# Editing a minibinder against a KTSC domain-containing protein

The target is a KTSC domain-containing protein from Betaproteobacteria.

Target sequence: MRAHIPGIAIALTVGITGAAQAETVNVKYRGVLDLAPFQCESINRSSLVTRVCYDRKEQYMVIGLQGTYYHYCEIDAGTVSALRGAESMGRFYNSNIKGRFDCRTNRVPTYT

Starting binder sequence: NQMTEEEREAERAEFRKTGAYFAKKNEEFAEKREAIRRNLSGEEAREALRELRKEEMPVDKKHDKFLMQVIKFWDRVNEEDAANQ

This is the structural model for those sequences.
Amino acid sequence: MRAHIPGIAIALTVGITGAAQAETVNVKYRGVLDLAPFQCESINRSSLVTRVCYDRKEQYMVIGLQGTYYHYCEIDAGTVSALRGAESMGRFYNSNIKGRFDCRTNRVPTYT
Amino acid sequence: NQMTEEEREAERAEFRKTGAYFAKKNEEFAEKREAIRRNLSGEEAREALRELRKEEMPVDKKHDKFLMQVIKFWDRVNEEDAANQ
Repeated sequence: MRAHIPGIAIALTVGITGAAQAETVNVKYRGVLDLAPFQCESINRSSLVTRVCYDRKEQYMVIGLQGTYYHYCEIDAGTVSALRGAESMGRFYNSNIKGRFDCRTNRVPTYT
Repeated sequence: NQMTEEEREAERAEFRKTGAYFAKKNEEFAEKREAIRRNLSGEEAREALRELRKEEMPVDKKHDKFLMQVIKFWDRVNEEDAANQ
């Protein structure tokens, strides 16, 4: 029986789940995205922001807000660093990121 | 008139439940979009995606309102904590 196991280098483990599978999330307005290229940080000090994932090479951020993932394009590393260090991450996000870095008007990275 | 710790925790518990509800709804819409793309093409696919968007849009509106409620709650907690320092 041929397994639908994704990720063939999956090692091999023939365990169906989790073996070589990278973590994926559903990103609103983009679809399912493999988080392997991203540096992710889980956030427990904010009631809004639950996770920040950034691909510095592609300047592409994926942010979890109460369990829903959104994406931001052509966002510089300095802005993401400021978000991660902000006293109020929710206020920083709402004031400095929301409504900017819109992936409809900026380049969206392609991960095959 | 500030929230008690019990009131704050009750509100956070409600936010987690509502966040999980919207996350589940978004997964359901994503599954429907994927099924459309897998099974249809061309104008048929475009029309089906357009119809799905009509179903999704009011859910998105409620979701946005919820996220604004979370922001406002956090602002209130911070204001109360600052007043106590």

All structures and binding effects here are computed rather than measured, so they may be mistaken.

## The contacts along helix 1

The first design makes three edits to the binder: Ala23→Met in helix 1, and Asp60→Leu and Asn78→Gln in helix 2. In the starting binder, our first reference, Ala23 grazes target Gly67 and Thr68, Asp60 forms a salt bridge with target Lys28, and Asn78 brushes target Ser88 and Arg91. My guess is that this combination greatly weakens binding. No reliable complex emerges. Losing the salt bridge could hurt, as could crowding at position 23, but the effects cannot be separated.

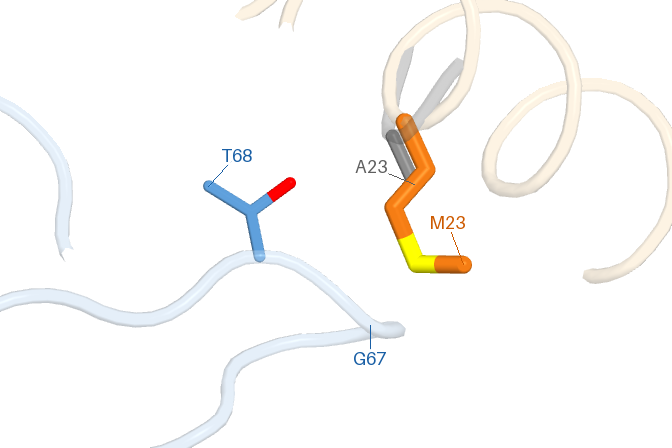
Ala23→Met laid onto the reference pose near target Gly67 and Thr68, with the old side chain gray, the new one orange and target residues blue. These views use one predicted model apiece and draw its polar contacts as dashes; the text goes by what most predictions agree on, which may be fewer bonds.

Next, Ala30→Pro replaces a helix 1 residue that lightly touches target Asn26. Think of it as a major downgrade to predicted binding. The model cannot place this binder with confidence. Proline lacks the backbone NH that a helix uses for hydrogen bonding, so it probably distorts helix 1.

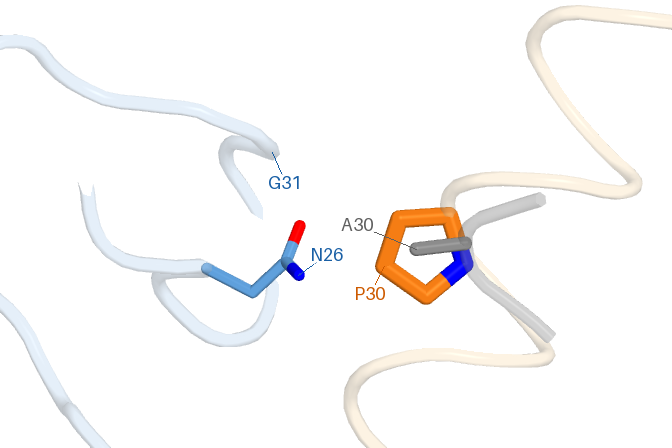
Ala30→Pro beside target Asn26 and Gly31.

Arg16→Gln changes a helix 1 residue that only skims target Gln66. Introducing it is expected to raise binding sharply. Gln16 makes the same faint contact, so the contacts do not explain the gain. This design becomes the reference.

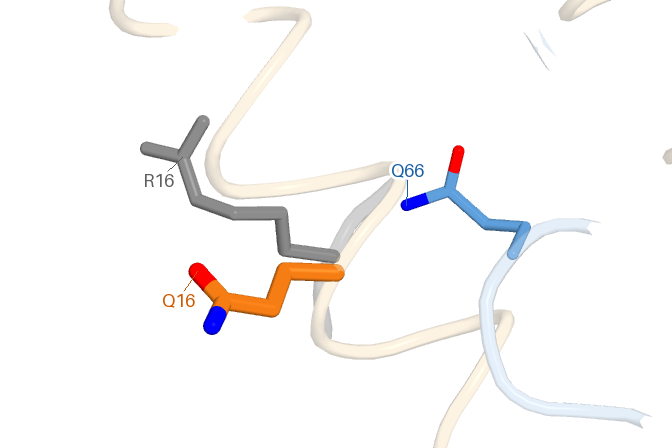
Arg16→Gln beside target Gln66.

## The middle of helix 2 and its neighbors

The next design combines Glu27→Asp in helix 1 with Phe66→Leu and Leu67→Phe in helix 2. Glu27 grazes target Asn26, Phe66 rests on target Gln66, and Leu67 nestles against target Leu48, Leu65 and Tyr70. Consider this trio, which is predicted to worsen binding severely. No dependable pose results. Both helix 2 positions stay hydrophobic, so shape may matter here, though no single edit can be blamed.

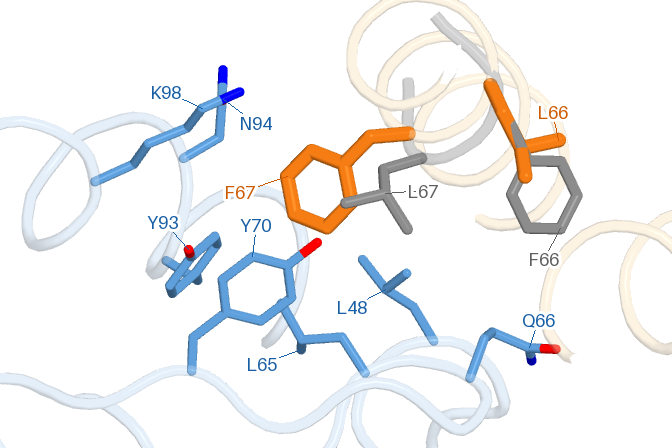
Leu67→Phe and Phe66→Leu, with target residues including Leu48, Leu65, Gln66 and Tyr70.

Glu56→Lys, Asp60→Ala and Phe66→Asn all fall in helix 2. Glu56 sits at the edge of target Lys28 and Tyr29, Asp60 forms a salt bridge with that lysine and a hydrogen bond with that tyrosine, and Phe66 leans on target Gln66. Together they likely make a far looser binder than the reference. The binding mode becomes uncertain. Removing two acids and adding a positive charge near target Lys28 is a plausible cause, but so is losing the ring.

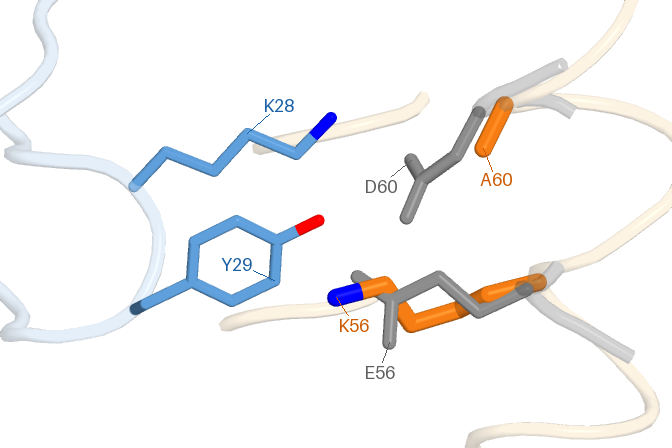
Asp60→Ala and Glu56→Lys laid onto the reference pose near target Lys28 and Tyr29.

Phe66→Leu now appears alone, replacing the ring that lies against target Gln66. Once it is introduced, the binder becomes much weaker in the prediction. Again there is no trustworthy pose. A flat aromatic face may cover the glutamine in a way leucine cannot, and losing it could be enough to account for the previous two results.

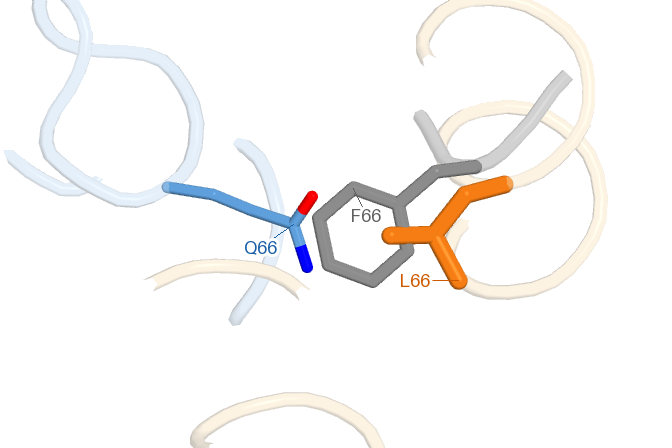
Phe66→Leu beside target Gln66.

The next edits are Asn26→Asp in helix 1, with His63→Phe and Leu67→Ile in helix 2. In the reference, binder Asn26 lies against target Lys28, His63 against target Thr68, and Leu67 against target Leu48, Leu65 and Tyr70. My guess is that this set weakens binding considerably. The model finds no convincing placement. Isoleucine branches close to the backbone and may fit leucine's space poorly, although it is not tested alone.

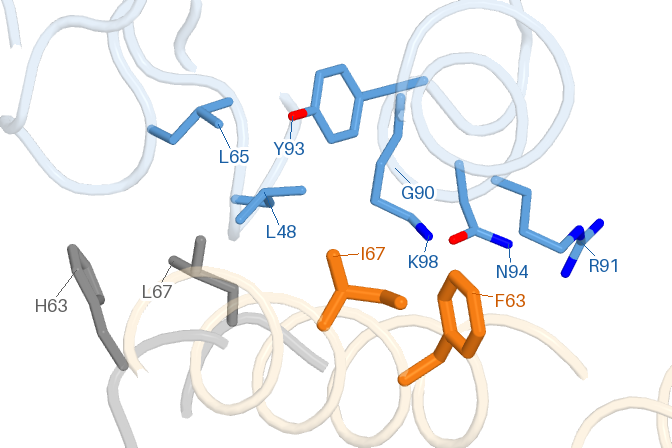
Leu67→Ile and His63→Phe, with target residues including Leu48, Leu65, Tyr93 and Asn94.

## Facing target Lys28 and Thr68

Ala23→Leu enlarges the helix 1 side chain that grazes target Gly67 and Thr68. Think of this as a steep downgrade to modelled binding. As with the design carrying methionine here, no credible complex forms. The helix probably passes too close to the target to leave room for a large side chain.

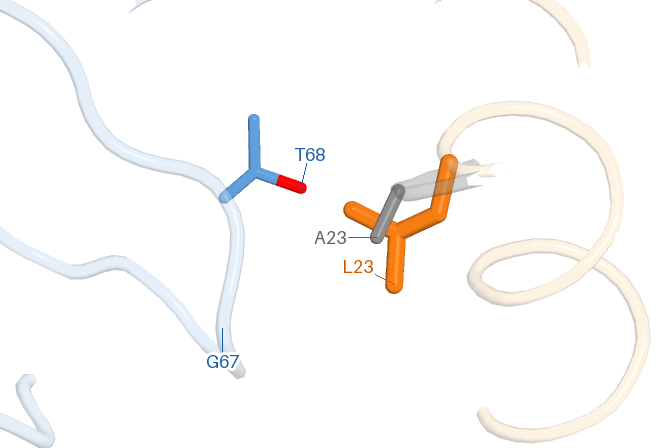
Ala23→Leu beside target Gly67 and Thr68.

Glu56→Gln removes a charge from helix 2, where the glutamate just reaches target Lys28 and Tyr29. Introducing it should lower binding, according to the prediction. Gln56 keeps those light contacts, and binder His63 gains a hydrogen bond to target Lys28. Charges attract without close contact, so the acid may have been helping from a distance.

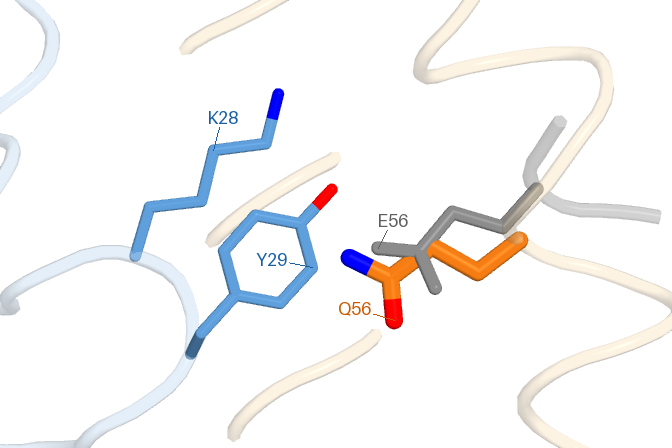
Glu56→Gln near target Lys28 and Tyr29.

His63→Tyr alters the helix 2 ring that rests on target Thr68. Consider this swap, which is expected to worsen binding a great deal. The pose can no longer be assigned reliably. Tyrosine reaches farther than histidine, and its hydroxyl may find neither room nor a partner.

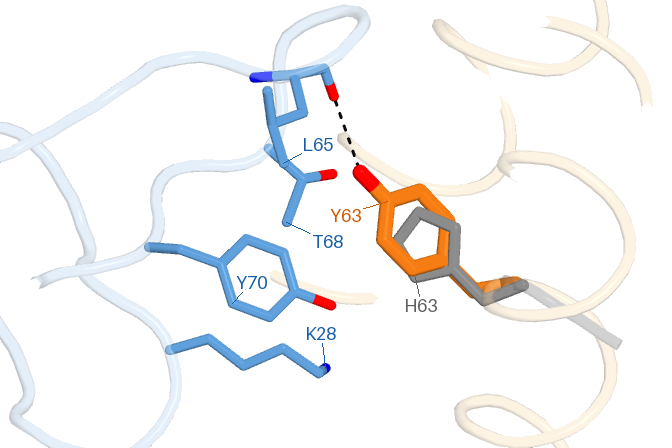
His63→Tyr among target Lys28, Leu65, Thr68 and Tyr70.

## Around the target's serine loops

Asn26→Asp and His63→Phe return, this time with Trp74→Glu in helix 2. Binder Asn26 touches target Lys28, His63 touches target Thr68, and Trp74 lies across target Ser46 and Ser47. These edits likely make a far tighter binder, and the design becomes the reference.

Asp26 forms a salt bridge with target Lys28 and a hydrogen bond with target Asn26, while Phe63 packs against target Thr68 and Tyr70. Glu74 hydrogen-bonds to target Ser46 and Ser88 and to the backbone of target Ser47 and Gly90. Binder Glu56 also gains a salt bridge to target Lys28.

A carboxylate plausibly suits this cluster of hydroxyls and backbone NH groups better than tryptophan does. Still, the earlier design with Asp26 and Phe63 differed at both 67 and 74, so Glu74 cannot take sole credit.

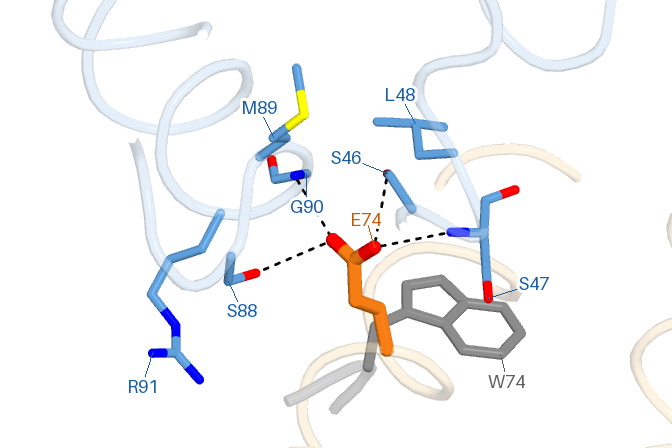
Trp74→Glu, with target residues including Ser46, Ser47, Ser88 and Gly90.

Asp60→Asn, Val70→Ala and Glu74→Asp follow, all in helix 2. Asp60 pairs with target Lys28, Val70 sits on target Ser47 and Leu48, and Glu74 holds the hydrogen bonds just described. Once these edits are introduced, predicted binding is about the same, and the reference stays.

Asn60 hydrogen-bonds to target Lys28 and Tyr29, Ala70 keeps valine's partners, and Asp74 shifts its hydrogen bonding to target Ser47. Binder Asp64 picks up a salt bridge with target Lys98, while a few other contacts disappear. Each replacement preserves some of the old chemistry, though gains and losses may also be cancelling.

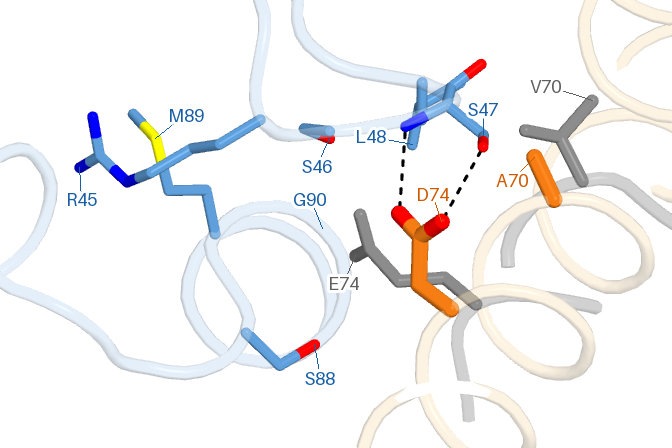
Glu74→Asp and Val70→Ala, with target residues including Ser46, Ser47, Leu48 and Ser88.

Gln16→Arg restores the original helix 1 residue, where glutamine brushes target Gln66. My guess is that it leaves binding essentially unchanged. Arg16 makes equally slight contact, and binder Asp26 and Glu74 lose a little packing. The earlier benefit of glutamine seems to depend on the rest of the binder. The reference keeps Gln16.

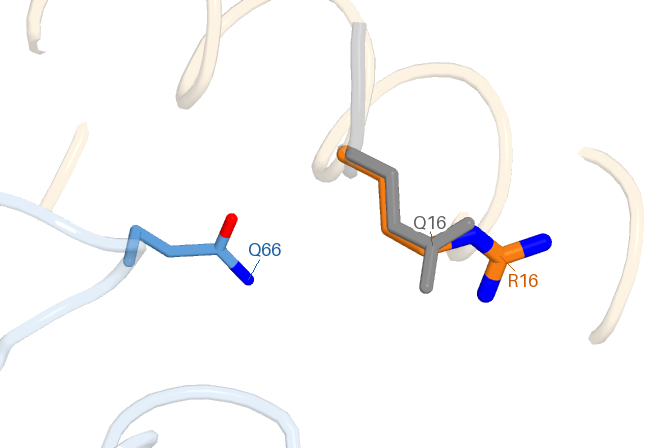
Gln16→Arg beside target Gln66.

## Helix 2, from target Arg91 to Thr68

Asp75→Tyr replaces a helix 2 acid that forms a salt bridge with target Arg91. Think of it as an upgrade to predicted binding, and our new reference. Tyr75 packs against that arginine and hydrogen-bonds to target Asn94 and Ser95. Nearby, binder Glu74 gains a hydrogen bond to the backbone of target Leu48, while Asn78 loses one to target Ser88. An exposed salt bridge is often worth little, and tyrosine may offer more by covering the arginine while reaching farther along the target's helix.

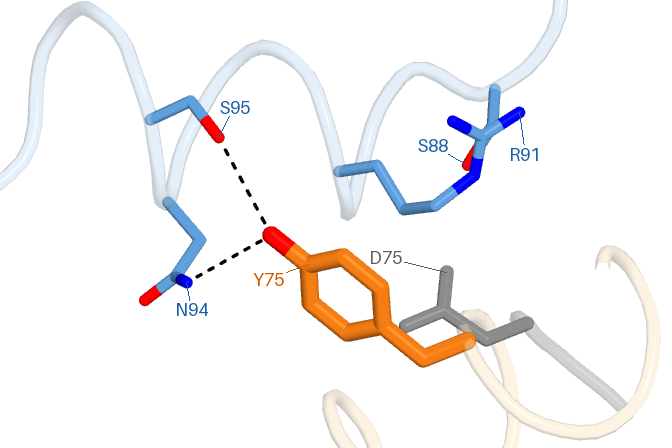
Asp75→Tyr among target Ser88, Arg91, Asn94 and Ser95.

Val70→Asn puts an amide where valine packs against target Ser47 and Leu48. Introducing it is predicted to lower binding drastically. The binder adopts a different pose, with Asn70 hydrogen-bonding to target Lys98. A polar group is probably costly to bury against the leucine, whereas the nonpolar alanine kept that contact.

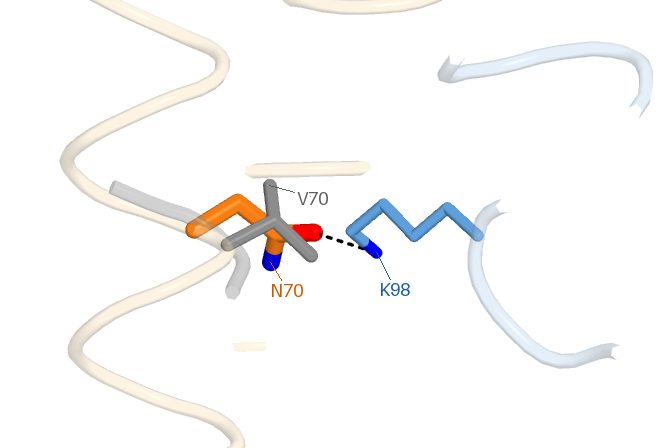
Val70→Asn near target Lys98, with the old binder laid onto the new pose.

Val70→Glu places a charge at the same spot, over target Ser47 and Leu48. Consider this edit, which the model expects to worsen binding greatly. The pose shifts again, and Glu70 forms a salt bridge with target Lys98. That pairing apparently cannot make up for disturbing the original fit.

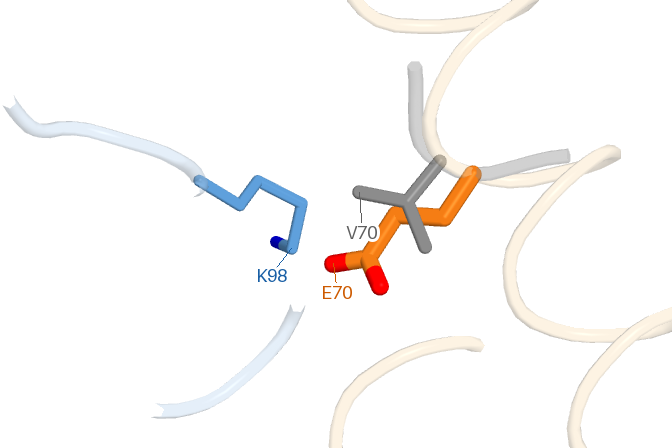
Val70→Glu near target Lys98, with the old binder laid onto the new pose.

Gln16→Phe in helix 1 comes with Phe63→Ile and Leu67→Ala in helix 2. Gln16 skims target Gln66, Phe63 packs against target Thr68 and Tyr70, and Leu67 against target Leu65 and Tyr70. The set likely makes a much looser binder than the reference. No well-defined complex is found. Shrinking two neighboring side chains may hollow out the hydrophobic contact, though Phe16 could also contribute.

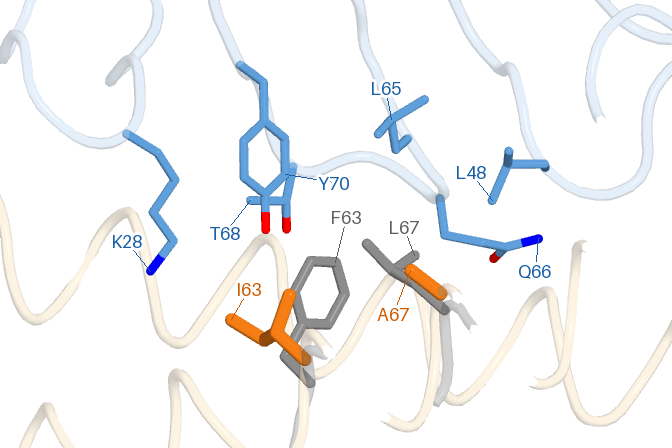
Phe63→Ile and Leu67→Ala laid onto the reference pose, with target residues including Leu65, Thr68 and Tyr70.

## The whole interface

The best design overall carries Arg16→Gln, Asn26→Asp, His63→Phe, Trp74→Glu and Asp75→Tyr. It is predicted to bind far better than the starting binder, with a confidently modelled interface.

Final binder sequence: NQMTEEEREAERAEFQKTGAYFAKKDEEFAEKREAIRRNLSGEEAREALRELRKEEMPVDKKFDKFLMQVIKFEYRVNEEDAANQ

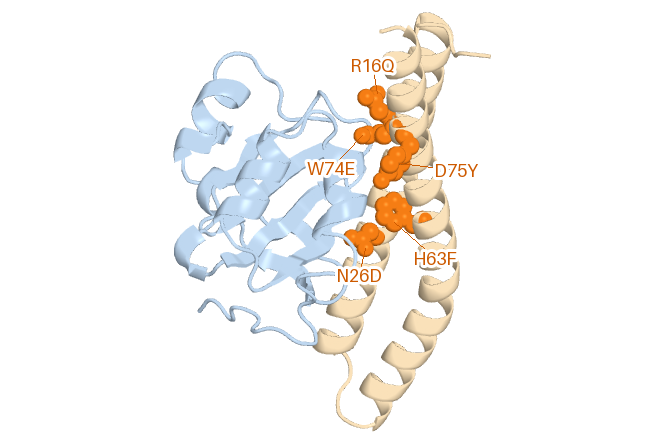
The final complex, with the target pale blue, the binder pale orange and side chains that differ from the start as orange spheres.

The predictions favor a largely nonpolar center on helix 2. Binder Phe63 and Leu67 cover target Leu65, Thr68 and Tyr70, Phe66 rests on target Gln66, and Val70 and Ile71 meet target Leu48. Position 66 appears to need its ring, and position 70 a small nonpolar side chain. Every design replacing Leu67 fares badly, although each has other edits too.

Around that center, the predictions favor acids at binder positions 26, 56 and 60 facing target Lys28, with asparagine tolerated at 60 in one combination. They also favor a carboxylate at 74 for the target's serines and backbone, and tyrosine at 75 for target Arg91, Asn94 and Ser95.

They argue against bulk at binder position 23, proline at 30, loss of the charge at 56, tyrosine at 63, leucine at 66, and polar or charged side chains at 70.